Designing a minibinder against bacterial D-aminoacyl-tRNA deacylase

The binder covered an exposed β-strand edge on bacterial D-aminoacyl-tRNA deacylase, along with neighbouring strands and loops. In the starting model, the last strand of the 77-residue minibinder paired with that edge, while its third strand lay across the adjoining surface. All structures and effects on binding here were computed, not measured.

Target sequence: MKVVVQRVKRASLFVEENYRGEIGKGVVVLAGFKKNDGEREIKYIVDKIYNLRIFEDENGKMNYSIEKIKGEIMVVPQFTLYGDVSHSNRPDFTKAEEFSKAKNLFEMFVDEMKKKGVNPLCGEFGKKMLVQIHNDGPVTIIIEK

Starting binder sequence: QTWLEVMEESLDEDEETKTLRIRDLEGNLLIQLDVPGPVSPSVVENEDGTFTLTINGGEVIVTYDPKENVITLEFNQ

A script chose the mutations, all in the binder. Each design was built on and compared with the current lead, initially the starting sequence.

Design 1 was Asp12→Pro/Leu29→Tyr/Pro36→Val/Leu73→Phe. Asp12 had no stable contact, Leu29 touched target Thr140 and Ile142, Pro36 met target Phe79, and Leu73 packed against target Leu30 and Ile133. The predicted binding outlook was strongly negative. Tyr29 kept its partners and Val36 shifted to target Thr80 and Tyr82. Phe73 lost target Leu30, suggesting that a ring fitted poorly where leucine had sat.

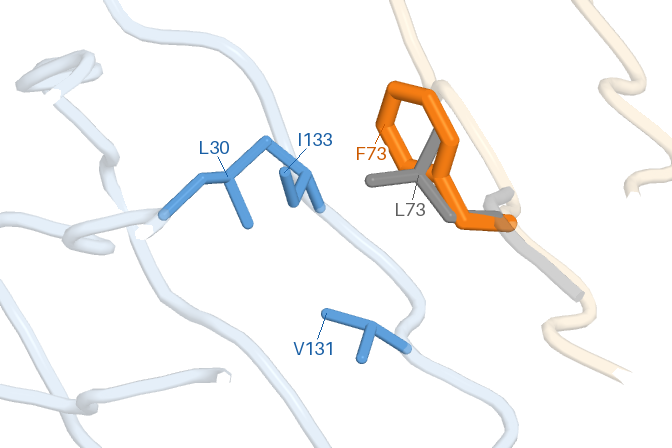
Leu73→Phe beside target Leu30, Val131 and Ile133, with the old side chain gray, the new one orange and target residues blue. Dashes in these pictures mark polar contacts in a single prediction; some don't hold up in repeat predictions, and the text doesn't count them.

Design 2 was Thr17→Phe/Leu30→Tyr/Val70→Tyr. Thr17 grazed the target, binder Leu30 hydrogen-bonded through its backbone to target Gln6 and Thr140, and Val70 lay on target Gln132 and His134. The bottom line was much poorer predicted binding. Both tyrosines added contacts, but binder Asn69 lost its packing on target Asn135, and binder Asp34 its bond to target Gln78. The extra bulk may have displaced them.

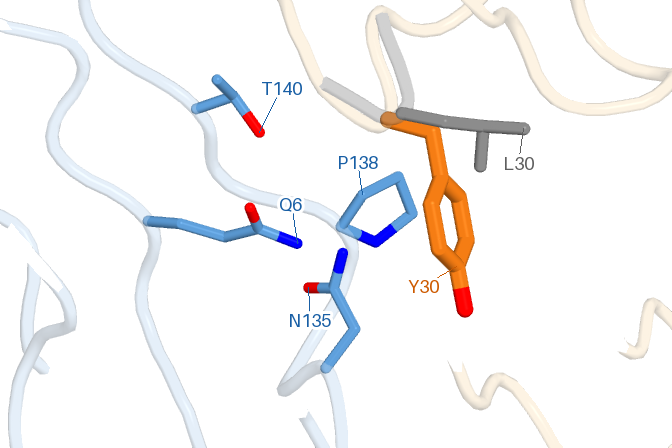
Leu30→Tyr with target Gln6, Asn135, Pro138 and Thr140.

Design 3, Ile71→Leu/Leu73→Lys/Gln77→Ile, altered two residues whose backbones paired with target Ile133 and Val131, plus a terminus resting on target Gly126 and Lys127. It was predicted to be a far worse binder. No reliable pose emerged, plausibly because lysine brought a charge into a hydrophobic patch.

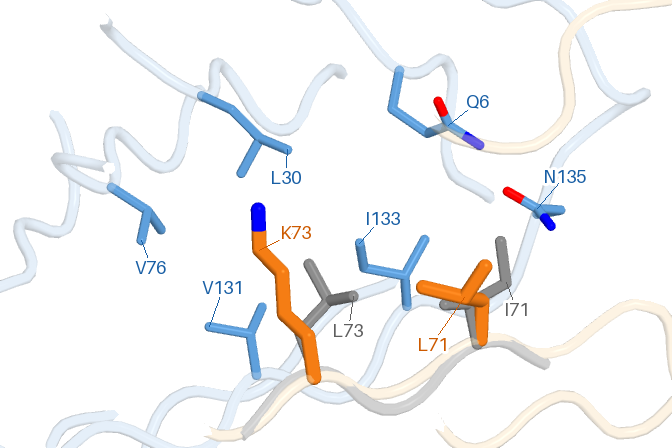
Leu73→Lys/Ile71→Leu overlaid on the earlier pose, near target Leu30, Val131 and Ile133.

Design 4 was Leu73→Tyr/Glu74→Lys/Phe75→Val. Beside Leu73, Glu74 lay against target Leu130, and Phe75 against target Val76 and Met129. With these installed, the binder was expected to be greatly inferior. It could not be placed with confidence. Enlarging one hydrophobic anchor while shrinking the other probably spoiled the fit.

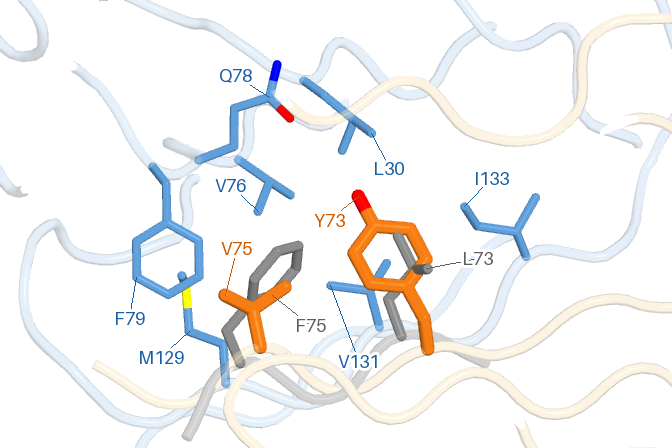
Leu73→Tyr/Phe75→Val overlaid on the earlier pose, near target Leu30, Val76, Met129 and Ile133.

Design 5 was Trp3→His/Glu16→Lys/Val70→Ile/Ile71→Thr. Trp3 had no lasting contact, Glu16 sat near the like-charged target Asp84, Val70 touched target Gln132 and His134, and Ile71 paired with target Ile133. The computed outlook was positive, and this became the current lead. Ile70 kept the packing, while Thr71 kept the pairing and added a hydrogen bond to target Asn135. That bond and the removal of a repulsive charge may have outweighed small losses elsewhere, though no mutation was tested alone.

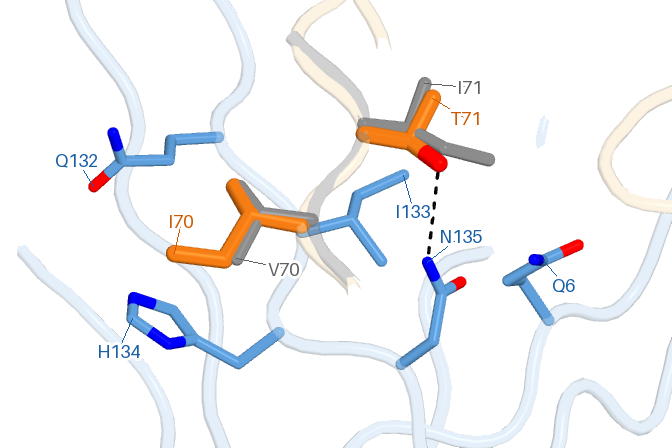
Ile71→Thr/Val70→Ile with target Gln132, Ile133, His134 and Asn135.

Design 6 was Leu11→Ile/Thr17→Ile/Phe75→Pro. The first two positions only brushed the target, whereas Phe75 both packed against and paired with target Met129. Predicted binding came out much poorer. The pose was unresolved, perhaps because proline lacks both the ring and the backbone NH used in strand pairing.

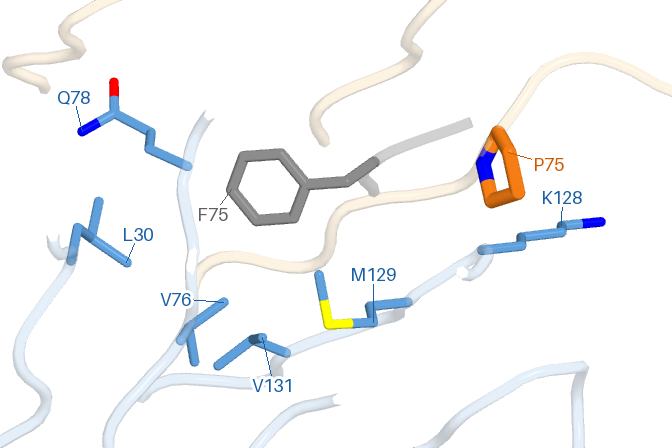
Phe75→Pro overlaid on the earlier pose, near target Val76, Met129 and Val131.

Design 7, Leu30→Ile/Asp34→Asn/Leu73→Gln/Phe75→Leu, changed the residue on target Pro138, the salt-bridge partner of target Lys2 and both hydrophobic anchors. The prediction was a far worse binder. With no dependable pose and so many contacts altered, the cause could not be singled out.

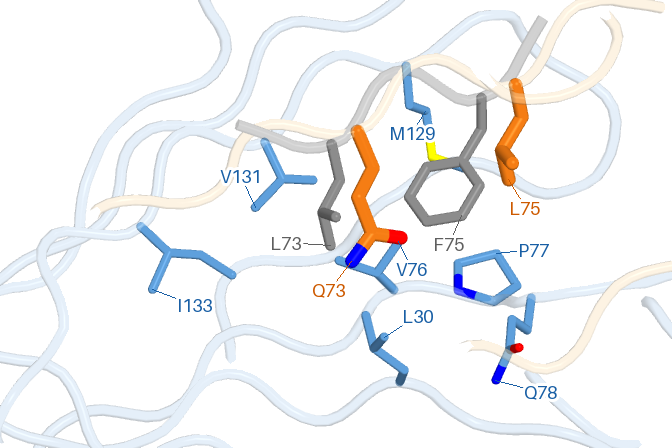
Phe75→Leu/Leu73→Gln overlaid on the earlier pose, near target Leu30, Val76, Met129 and Ile133.

Design 8 was Leu33→His/Asp34→Asn/Val35→Met. Leu33 skimmed target Leu30 and Gln78, Asp34 formed the salt bridge, and Val35 had no regular partner. These mutations gave a markedly inferior binder in the model. Neutral Asn34 only grazed target Lys2, and binder residues 28, 30 and 31 lost contacts too. Removing the charge may have loosened the third strand.

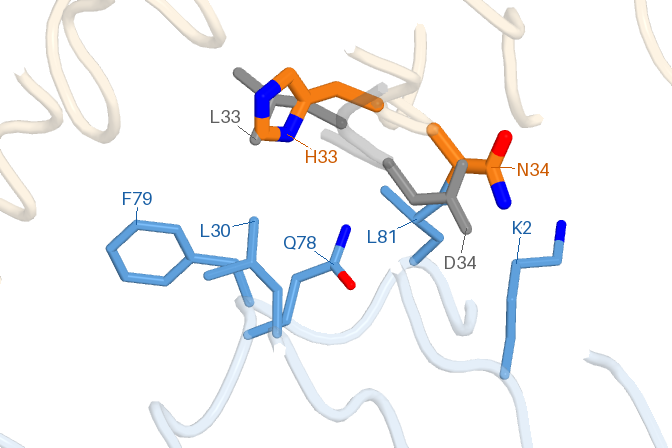
Asp34→Asn/Leu33→His with target Lys2, Leu30, Gln78 and Leu81.

Design 9 was Leu11→Ile/Ile31→Pro/Pro36→Arg. Leu11 brushed target Lys2, Ile31 packed against target Leu30, and Pro36 had no stable contact in this lead. The predicted outlook was sharply negative. No convincing complex formed, possibly because proline distorted the binder's third strand.

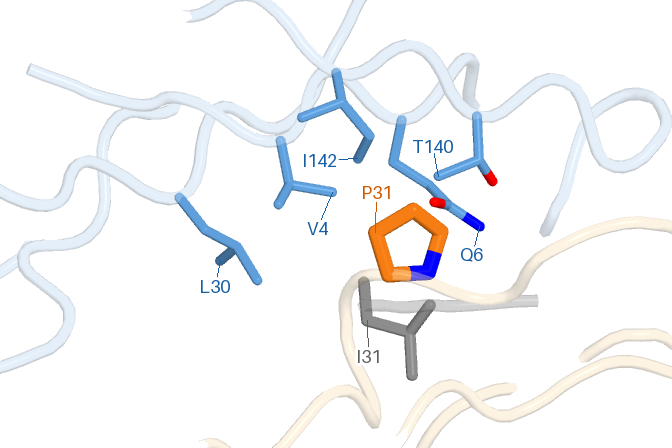
Ile31→Pro overlaid on the earlier pose, near target Val4, Gln6 and Leu30.

Design 10, Leu29→Ser/Asp34→Lys/Pro36→Tyr, replaced a residue bonded to and packed on target Thr140, the partner of target Lys2, and the uninvolved proline. The bottom line was poorer predicted binding. Ser29 kept only glancing contact, and Lys34 made a backbone bond to target Gln78 but no salt bridge. Tyr36 gained packing on target Thr80, Tyr82 and Gly83, apparently too little to compensate.

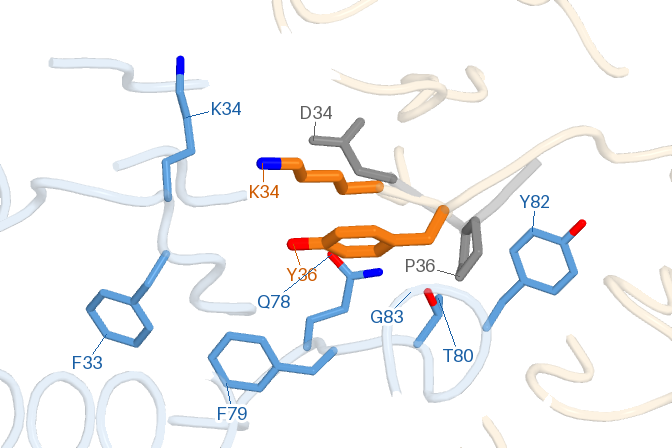
Asp34→Lys/Pro36→Tyr with target Gln78, Thr80, Tyr82 and Gly83.

Design 11 was Thr19→Ile/Ile31→Thr/Val43→Gln. Thr19 grazed target Lys2, Ile31 lay on target Leu30, and Val43 had no steady partner. It was predicted to be a better binder and became the current lead. Thr31 hydrogen-bonded to target Gln6, binder Leu30 regained its backbone bond to target Thr140, and binder Gln32 reached target Val4. Threonine suits a strand and offers a hydroxyl, making it a plausible but unisolated contributor.

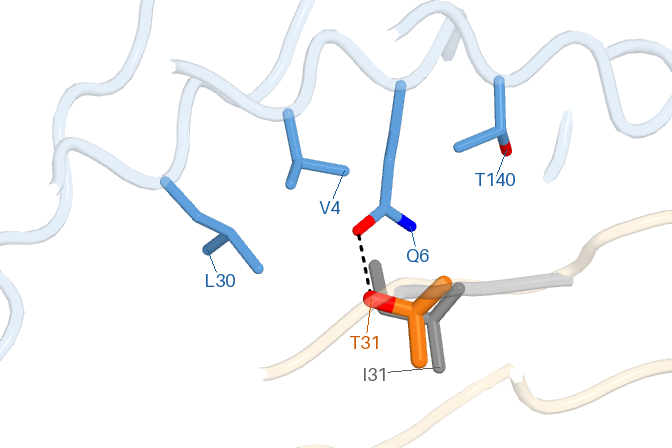
Ile31→Thr with target Val4, Gln6, Leu30 and Thr140.

Design 12 was Gln1→Gly/Leu25→Phe/Gln32→Glu. Only Gln32 had consistent contacts, with target Val4 and Ile142. With these mutations, the binder was expected to be far inferior. No trustworthy pose was found, and the contacts did not explain why.

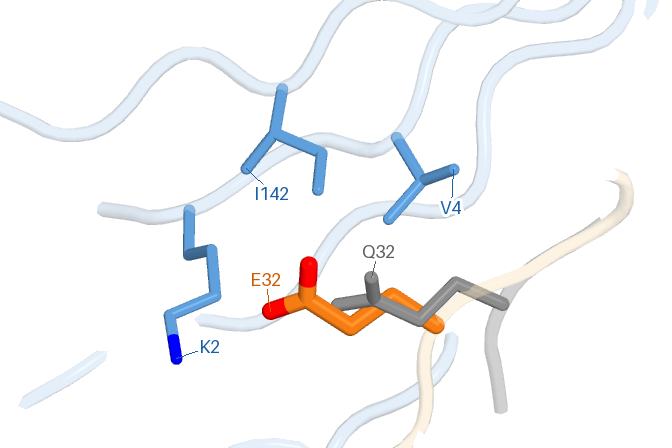
Gln32→Glu with target Lys2, Val4 and Ile142.

Design 13 was Thr31→Ile/Gln32→Glu/Pro41→Phe/Glu74→Gln. Thr31 bonded to target Gln6, Gln32 touched target Val4 and Ile142, Pro41 had no stable contact, and Glu74 lay on target Leu130. The computed outlook was roughly neutral, so the lead stayed. Ile31 swapped the hydrogen bond for packing, Gln74 kept its contact, and Glu32 formed a salt bridge with target Lys2. Gains may have balanced losses. Glu32 was tolerated here, so it seemed unlikely to explain design 12 alone.

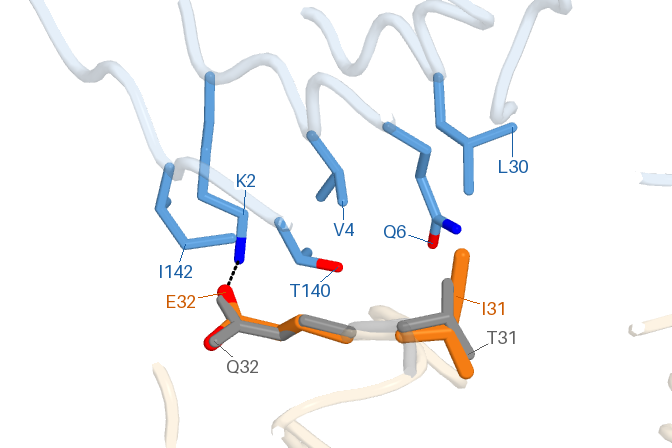
Gln32→Glu/Thr31→Ile with target Lys2, Val4, Gln6, Leu30 and Ile142.

Design 14 was Lys16→Arg/Leu29→Met/Leu30→Phe/Asp34→Glu. Lys16 had no fixed partner, both leucines made backbone bonds to target Thr140, and Asp34 engaged target Lys2 and Gln78. Predicted binding proved much poorer. Met29 and Phe30 kept their bonds and Arg16 reached target Val85, but Glu34 lost the salt bridge despite keeping its charge. Side-chain length may therefore have mattered too.

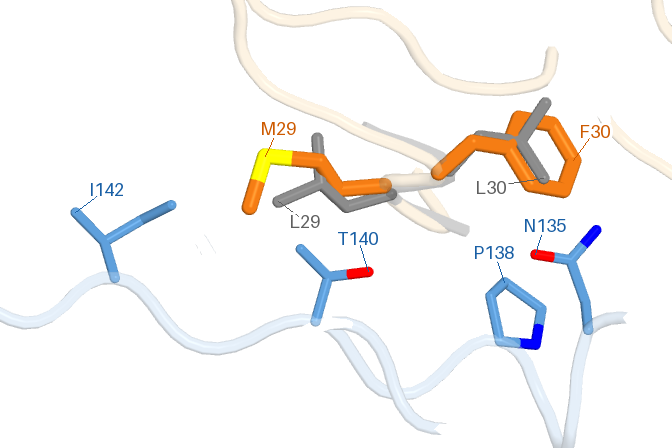
Leu30→Phe/Leu29→Met with target Pro138, Thr140 and Ile142.

Design 15 was Asp14→Glu/Asn28→Asp/Leu29→Phe/Ile70→Glu. Asp14 had no lasting contact, Asn28 met target Pro138, Leu29 met target Thr140, and Ile70 met target Gln132 and His134. The model indicated a far worse binder. Its placement was uncertain, and new charges at two packing positions were one possible cause.

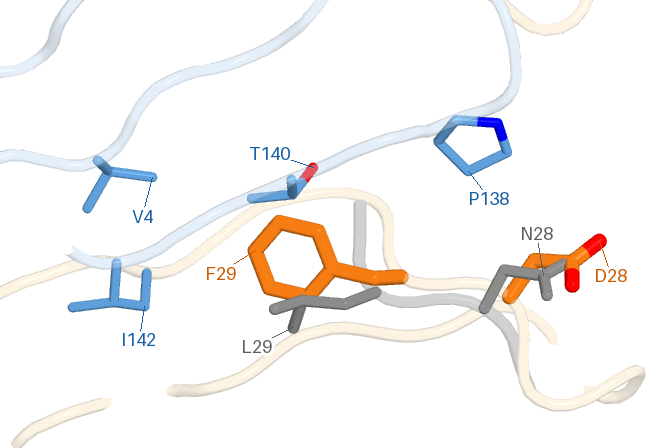
Leu29→Phe/Asn28→Asp overlaid on the earlier pose, near target Pro138, Thr140 and Ile142.

Design 16, Glu13→Leu/Leu29→Ala/Phe75→Leu, changed a residue without stable contacts, the leucine on target Thr140 and the ring on target Val76 and Met129. The result was predicted to be a greatly inferior binder. It found no settled pose, perhaps because both smaller side chains left gaps.

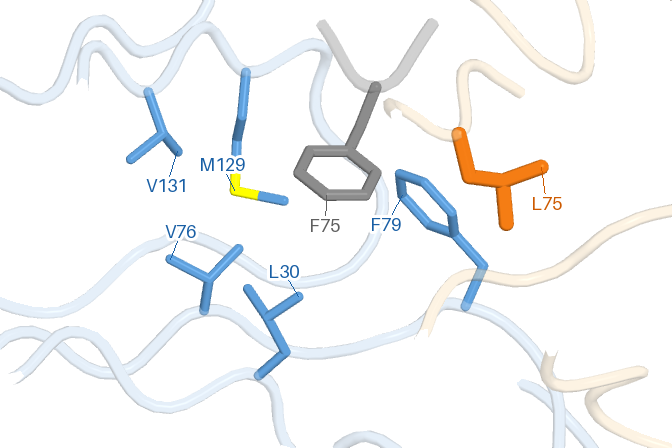
Phe75→Leu overlaid on the earlier pose, near target Val76, Met129 and Val131.

Design 17 was Glu13→Met/Thr31→Phe/Phe75→Tyr. Glu13 had no steady partner, Thr31 bonded to target Gln6, and Phe75 packed against target Val76 and Met129. The predicted outlook was strongly negative. Phe31 only skimmed the target, Tyr75 lost target Val76, and binder Gln32 lost target Val4. The ring at 31 was probably too large, and the hydroxyl at 75 may have been ill suited to its nonpolar surroundings.

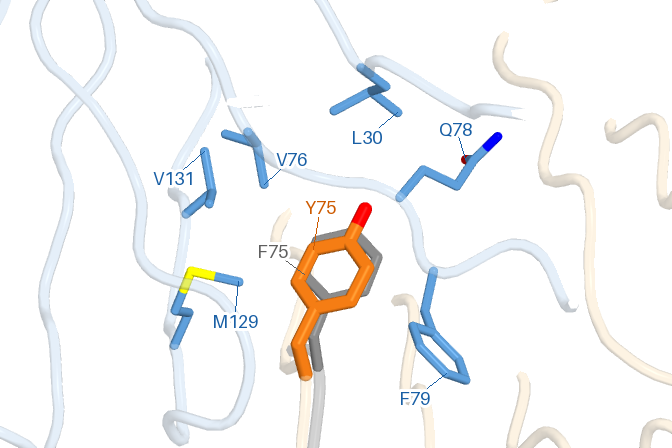
Phe75→Tyr with target Leu30, Val76, Met129 and Val131.

The best overall was design 11, carrying Trp3→His/Glu16→Lys/Thr19→Ile/Ile31→Thr/Val43→Gln/Val70→Ile/Ile71→Thr. Its modelled interface was confident, and it was predicted to bind far better than the start.

Final binder sequence: QTHLEVMEESLDEDEKTKILRIRDLEGNLLTQLDVPGPVSPSQVENEDGTFTLTINGGEVIVTYDPKENITTLEFNQ

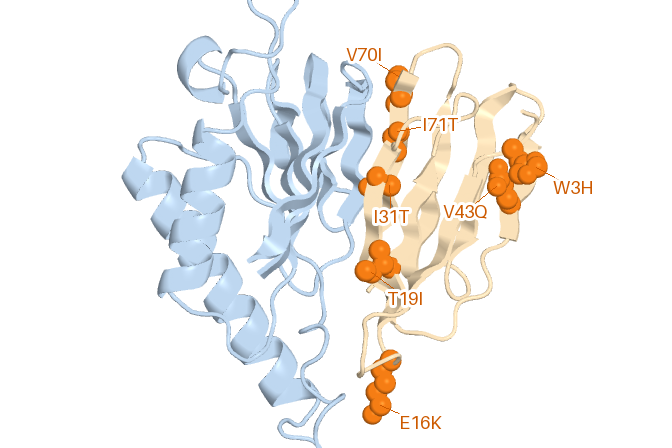
The final complex, with the target pale blue, the binder pale orange and side chains that differ from the start as orange spheres.

The predictions favored an unbroken binder strand at positions 69 to 75, paired with target Met129, Val131, Ile133 and Asn135. They favored Leu73 against target Leu30 and Ile133, and Phe75 against target Val76 and Met129. Every design replacing either fared far worse, although always alongside other mutations. Isoleucine suited position 70, and threonine at 71 supplied a hydroxyl for target Asn135.

On the other side of the site, the models favored binder Leu29 and Leu30 along target Thr140 and Pro138, and the short acidic Asp34 facing target Lys2. Position 31 accepted a β-branched side chain, either threonine bonding to target Gln6 or isoleucine packing nearby. The predictions argued against new prolines at 31 or 75, polar side chains at 73 or 75, rings at 29 to 31, and new peripheral contacts gained at the expense of these central ones.